Recognition of a ribonuclease P protein by a minibinder

The site on the ribonuclease P protein component from Bacteroidota posed a mixed chemical problem. Its strands offered hydrophobic side chains and polar backbone, while the neighboring helices and loops carried several positive charges. A partner had to compensate for the water it displaced from each kind of surface.

The target sequence was: MRTTFKAYERLKREQHIDTLFRTGKAFSFSPVRFLYIVVPRADAADAPVMAGFSVPKKKFRKSVHRHRITRLLREAWRLHKHRIYTTLPPDKQIHLFIIYNSTEMPDYKTIEDAVVKGIDFLGMRDKE

The starting minibinder, 64 residues long, was: MEKTFKGNFTITFKKDGDIVSVEIEDDDMEIEMDVPKSSFEEFLKWLISLLEKKGYKVKVKEKN

All structures and effects described here were computed, not measured. Each variant was built on and compared with the template, meaning the best design up to that point. Edited residues always belong to the binder, and the residues they contact belong to the target.

The first variant combined M33L and S38Y. M33, in strand 3, had rested on target M50, A51 and G52, while S38, in the helix, had grazed D46. Due to these edits, the predicted interaction was severely undermined. No reliable binding mode emerged. Branched leucine may have fitted poorly where methionine lay, although the bulky tyrosine could also have been responsible.

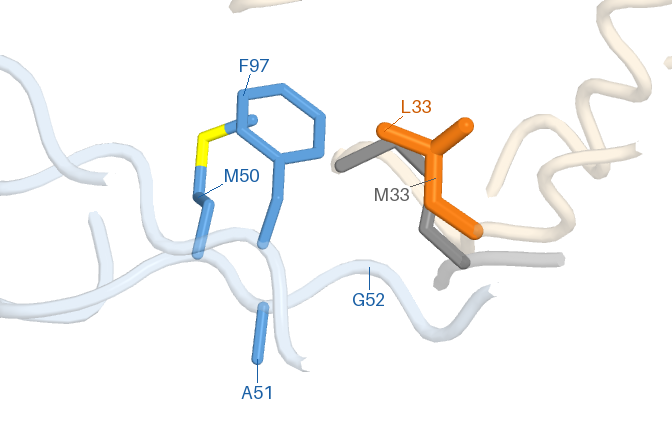
M33L is shown near target M50, A51, G52 and F97, with the old side chain gray, the new one orange and target residues blue. Each close-up shows one of several predicted models, with close polar atoms joined by dashes; the text follows the consensus of the predictions, so the two can differ.

S39Q lengthened a helix residue that had hydrogen-bonded to target D46. The prediction classed it as affinity-enhancing, and it became the template. Glutamine lay against D46, perhaps helped by its longer reach, and binder Y56 gained a hydrogen bond to target H16.

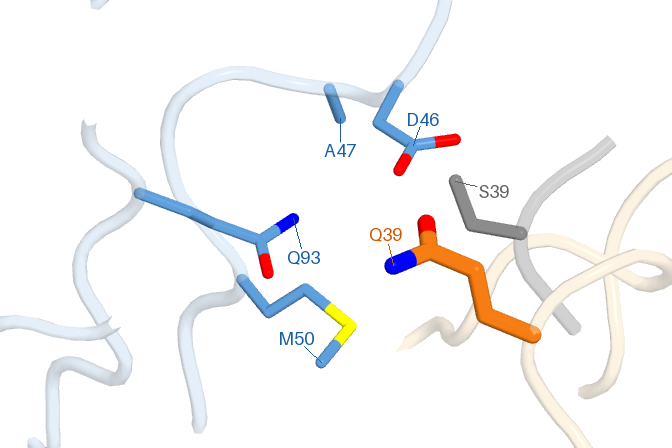
S39Q is shown with target D46, A47, M50 and Q93.

E32L came with K54N. E32, in strand 3, had paired with the backbone of target F53, touched T70 and formed a salt bridge with R74; K54, in the helix, had touched L20. The result was a tighter predicted binder and was carried forward. L32 kept only the backbone bond, N54 stayed on L20, and binder Q39 gained a hydrogen bond to target Q93. The salt bridge appeared dispensable, but the contacts did not clearly explain the gain.

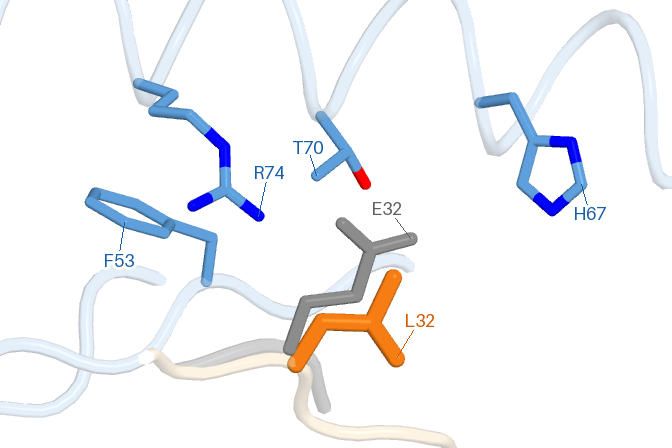
E32L is shown with target F53, H67, T70 and R74.

I31E and D34T altered strand 3, where I31 had contacted target I17, G52 and F97, and D34 had paired with the charge of R74. With these edits, the modelled interaction was greatly weakened. The binder had no dependable placement, plausibly because burying a carboxylate among nonpolar groups is costly, though D34T may have contributed.

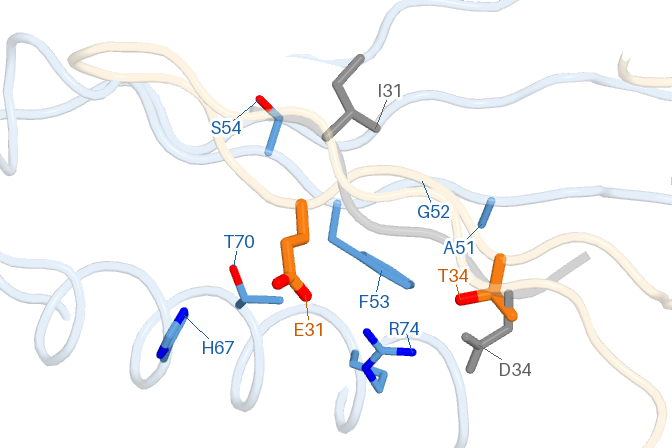
I31E and D34T are overlaid on the template's pose near target G52, F53, S54 and R74.

F43Y added a hydroxyl to a helix ring lying against target M50 and H95. Its computed classification was affinity-reducing. Both contacts persisted, suggesting that the hydroxyl added bulk or a desolvation cost without finding a partner.

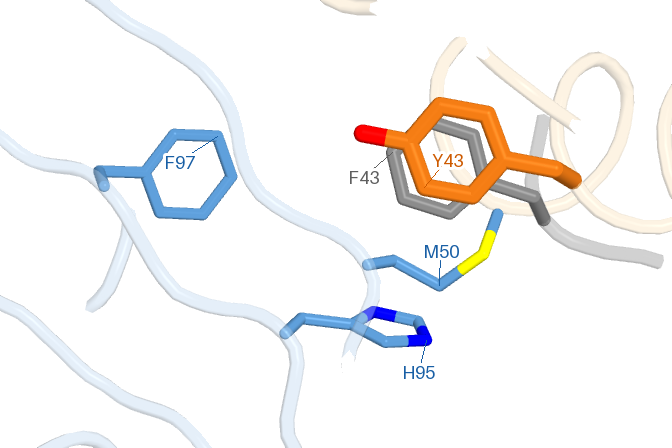
F43Y is shown with target M50, H95 and F97.

F43L changed the same ring, together with F9Y in strand 1, where F9 had originally touched target L20. This variant was predicted to bind more loosely than the template. Y9 hydrogen-bonded to H16, while L43 kept M50 but lost H95. Losing the aromatic contact was a plausible cause, though it was not isolated.

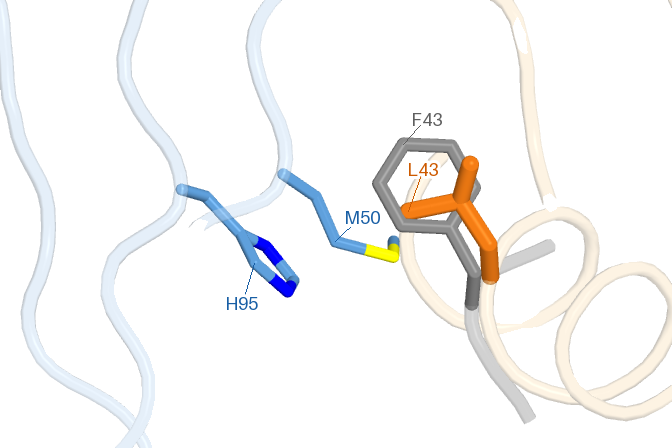
F43L is shown with target M50 and H95.

E25L, I31R, D34E and V35I were made together. E25, in strand 2, and D34 had formed salt bridges with target K57 and R74 respectively; I31 had touched I17, G52 and F97, and V35 had touched M50. Due to this combination, the predicted interaction was badly undermined. No trustworthy complex formed, again casting suspicion on a charge at binder position 31.

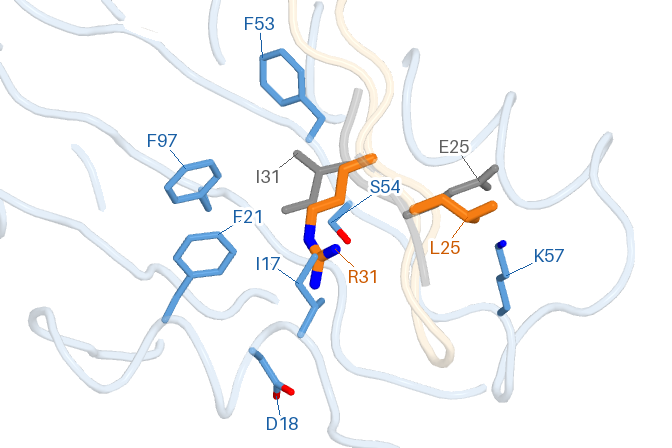
I31R and E25L are overlaid on the template's pose near target I17, F21, K57 and F97.

L50F enlarged a helix residue that had leaned on target F21. It was classed as affinity-neutral in the prediction and was not kept. The ring met L20 and I37 instead, apparently exchanging one hydrophobic contact for others of similar worth.

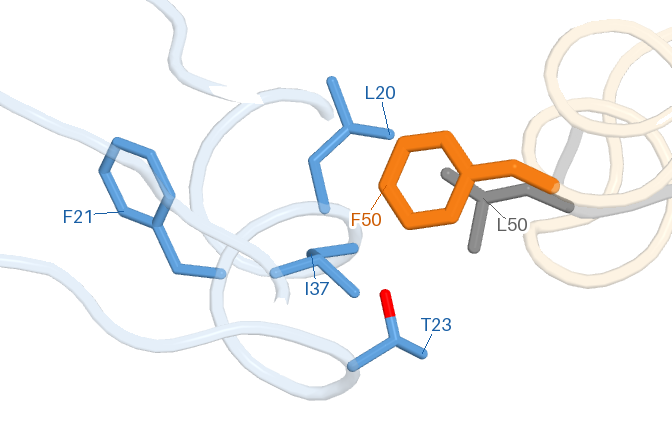
L50F is shown with target L20, F21, T23 and I37.

K6R and E25P replaced a loop lysine touching target Q15 and the glutamate paired with K57. The resulting binder was predicted to be far looser than the template. Its pose shifted, R6 found no stable partner, and P25 met I17. Proline, which lacks an amide hydrogen, may have distorted strand 2.

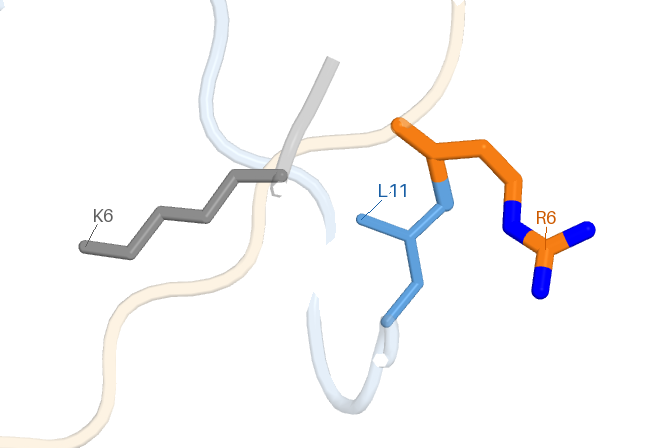
K6R is shown near target L11, with the old binder overlaid on the new pose.

K6E, D28N, E30D and D34Y followed. K6 had touched target Q15, loop residue D28 had contacted K58 and the K57 backbone, and E30 and D34 had formed salt bridges with R66 and R74. These edits undermined the computed interaction. D30 retained R66 and Y34 hydrogen-bonded to R74, but E6 disengaged, N28 lost K58, and binder E25 lost its bridge to K57. Poorer charge pairing was a possible cause.

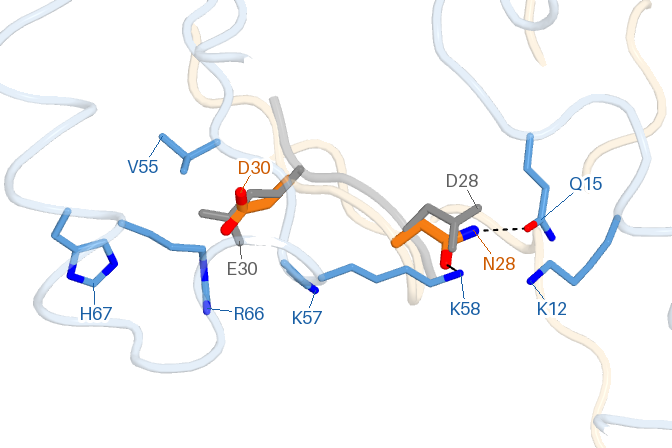
E30D and D28N are shown with target V55, K57, K58 and R66.

D28P and L32K changed residues whose backbones bonded to target K57 and F53. The predicted classification was strongly affinity-reducing. Both bonds survived and K32 hydrogen-bonded to H67, but binder D26 lost its bond to K57. A stiffened loop, or a positive charge near target R74, might have been to blame.

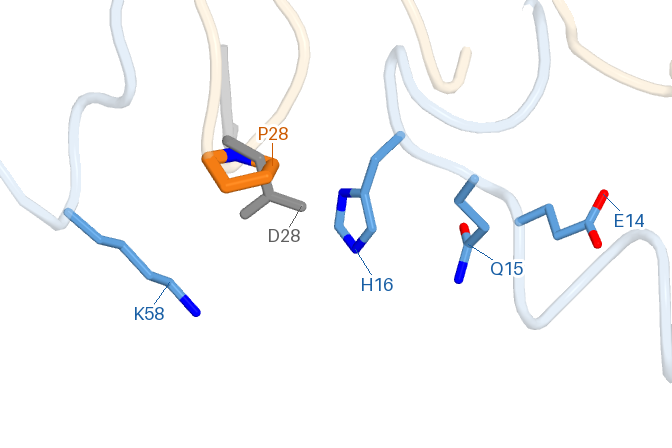
D28P is shown with target E14, Q15, H16 and K58.

I31T was paired with L50F. I31 had contacted target I17, G52 and F97, and L50 had contacted F21. This pair gave a tighter predicted binder, which became the template. T31 kept G52 and F97 and hydrogen-bonded to S54, F50 spanned F21 and I37, and binder E30 paired with the backbone of target V55. Since L50F alone had been neutral, threonine probably mattered, alone or in combination. It kept isoleucine's branching while offering an uncharged hydroxyl.

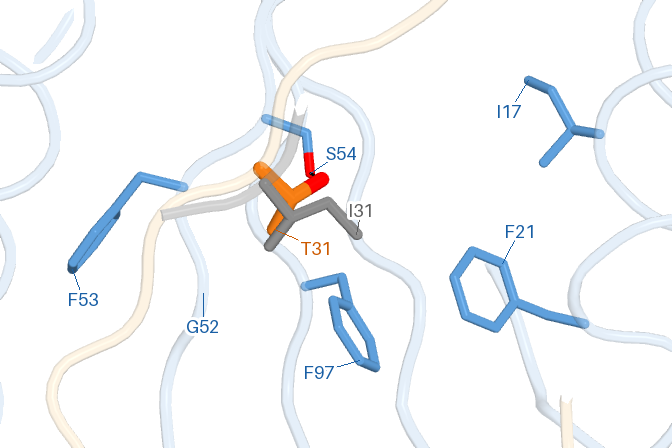
I31T is shown with target I17, G52, S54 and F97.

F9Y, D26N, D27E and M29W came next. F9 by then lacked a stable contact, D26 bonded to target K57, D27 grazed K57 and K58, and M29, in strand 3, covered S54, V55 and P56. Due to these edits, the predicted interaction was reinforced, and all were kept. W29 additionally reached I99 and Y9 settled on L20, while N26 and E27 behaved like their predecessors. Broader aromatic packing was a likely reason, although no edit could be credited alone.

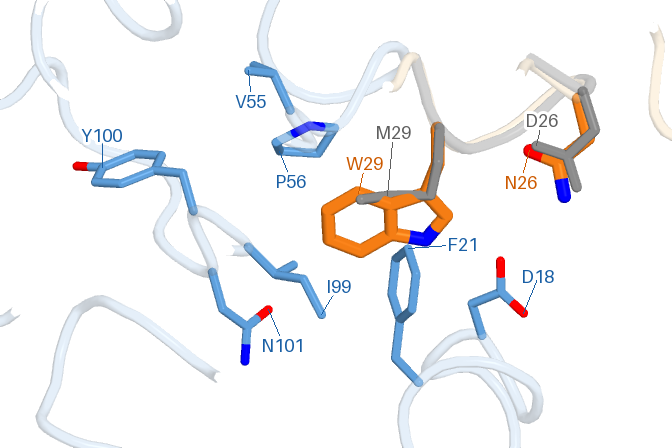
M29W and D26N are shown with target D18, V55, P56 and I99.

Another variant carried D28Q, W29M, L32I and Y56I. D28 had formed a salt bridge with target K58, W29 had reached I99, L32 had touched T70, and loop residue Y56 had engaged T19 and L20. It was computed to be strongly affinity-reducing. The binder moved, all those contacts disappeared, and I56 met target E9. Shrinking two aromatics and removing a charge may together have unseated it.

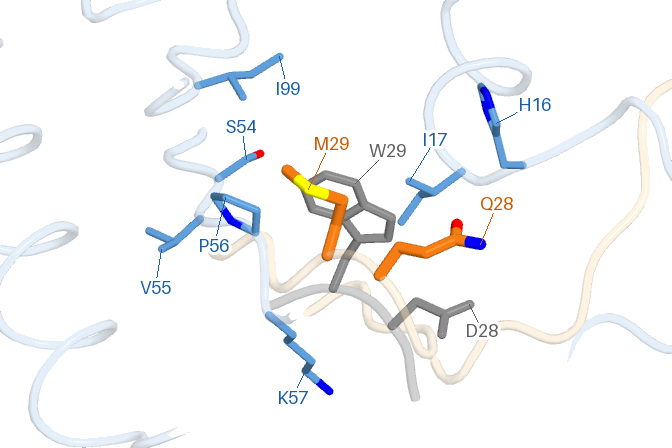
W29M and D28Q are shown with target S54, V55, P56, K57 and I99.

D28E and V35L lengthened side chains that had contacted target K58 and M50 respectively. The result was predicted to bind about as tightly as the template, which was retained. E28 lost the salt bridge but kept its backbone bond, L35 stayed on M50, and binder P36 joined it there. Small losses and gains may have cancelled.

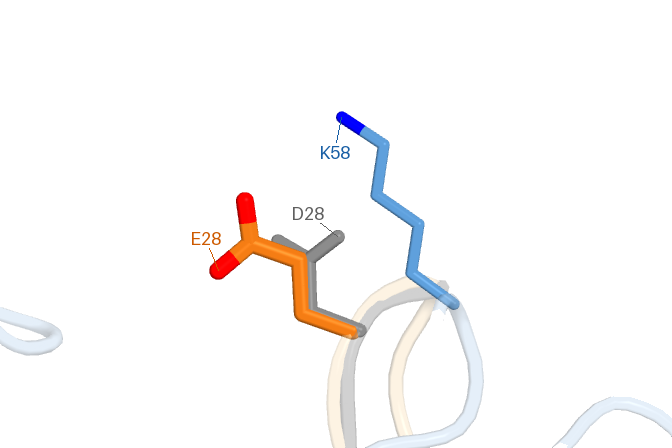
D28E is shown with target K58.

Y9D, F50L, N54S and Y56H were combined. Y9, N54 and Y56 had surrounded target L20, with Y56 also bonding to T19, and F50 had touched I37. Through these edits, the modelled interaction was weakened. D9 disengaged, S54 and H56 made only glancing contact, and L50 moved to F21. The smaller side chains probably left L20 poorly covered.

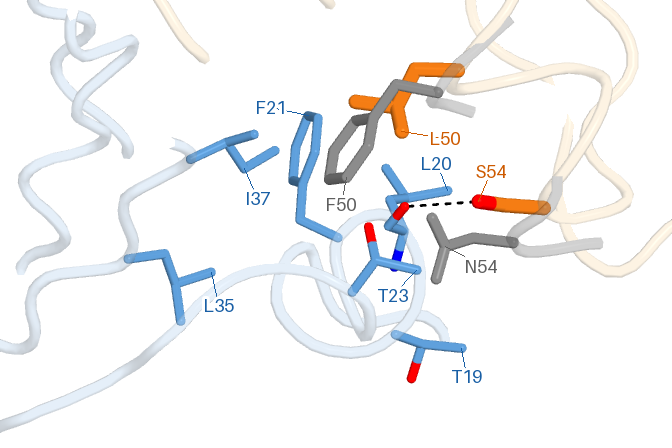
F50L and N54S are shown with target T19, L20, F21 and I37.

E25K reversed the charge paired with target K57, and L51I altered a helix residue that skimmed L20. The predicted classification was affinity-neutral, and the template stood. K25 lay against K57 despite their like charges, I51 remained marginal, and binder N26 gained a hydrogen bond to target D18. This salt bridge seemed to contribute little.

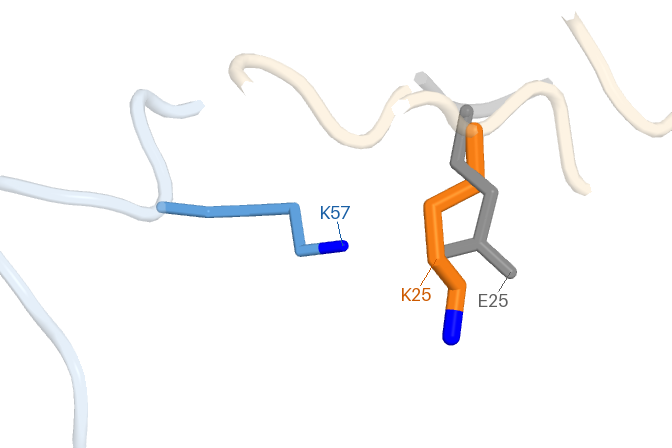
E25K is shown with target K57.

The best design overall carried F9Y, D26N, D27E, M29W, I31T, E32L, S39Q, L50F and K54N. It had a confidently modelled interface and was predicted to bind far better than the start.

Its sequence was: MEKTFKGNYTITFKKDGDIVSVEIENEDWETLMDVPKSQFEEFLKWLISFLEKNGYKVKVKEKN

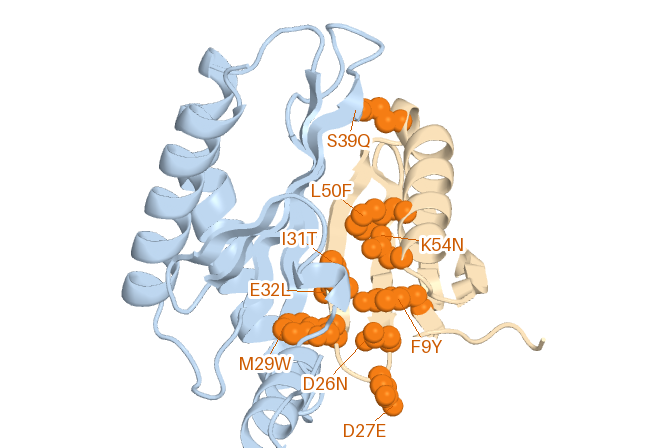
The final complex is shown with the target pale blue, the binder pale orange and side chains differing from the start as orange spheres.

The predictions favored a binder whose residues 28 to 32 paired, backbone to backbone, with target K57, V55 and F53. Along this stretch, the best design had a large aromatic at binder position 29, a small uncharged hydrogen-bonding residue at 31 and leucine at 32, followed by methionine at 33. Acids at 28 and 30 met target K58 and R66, although the bridge to K58 appeared expendable. The helix supplied glutamine at 39 and aromatics at 43, 46 and 50 for the surface around target M50, H95 and I37, while binder tyrosines at 9 and 56 covered target L20. The predictions disfavored a hydroxyl on the ring at binder position 43. Less certainly, because those edits came in groups, they also disfavored charge at 31, lysine at 32, proline at 25 or 28, and smaller replacements for the interface aromatics.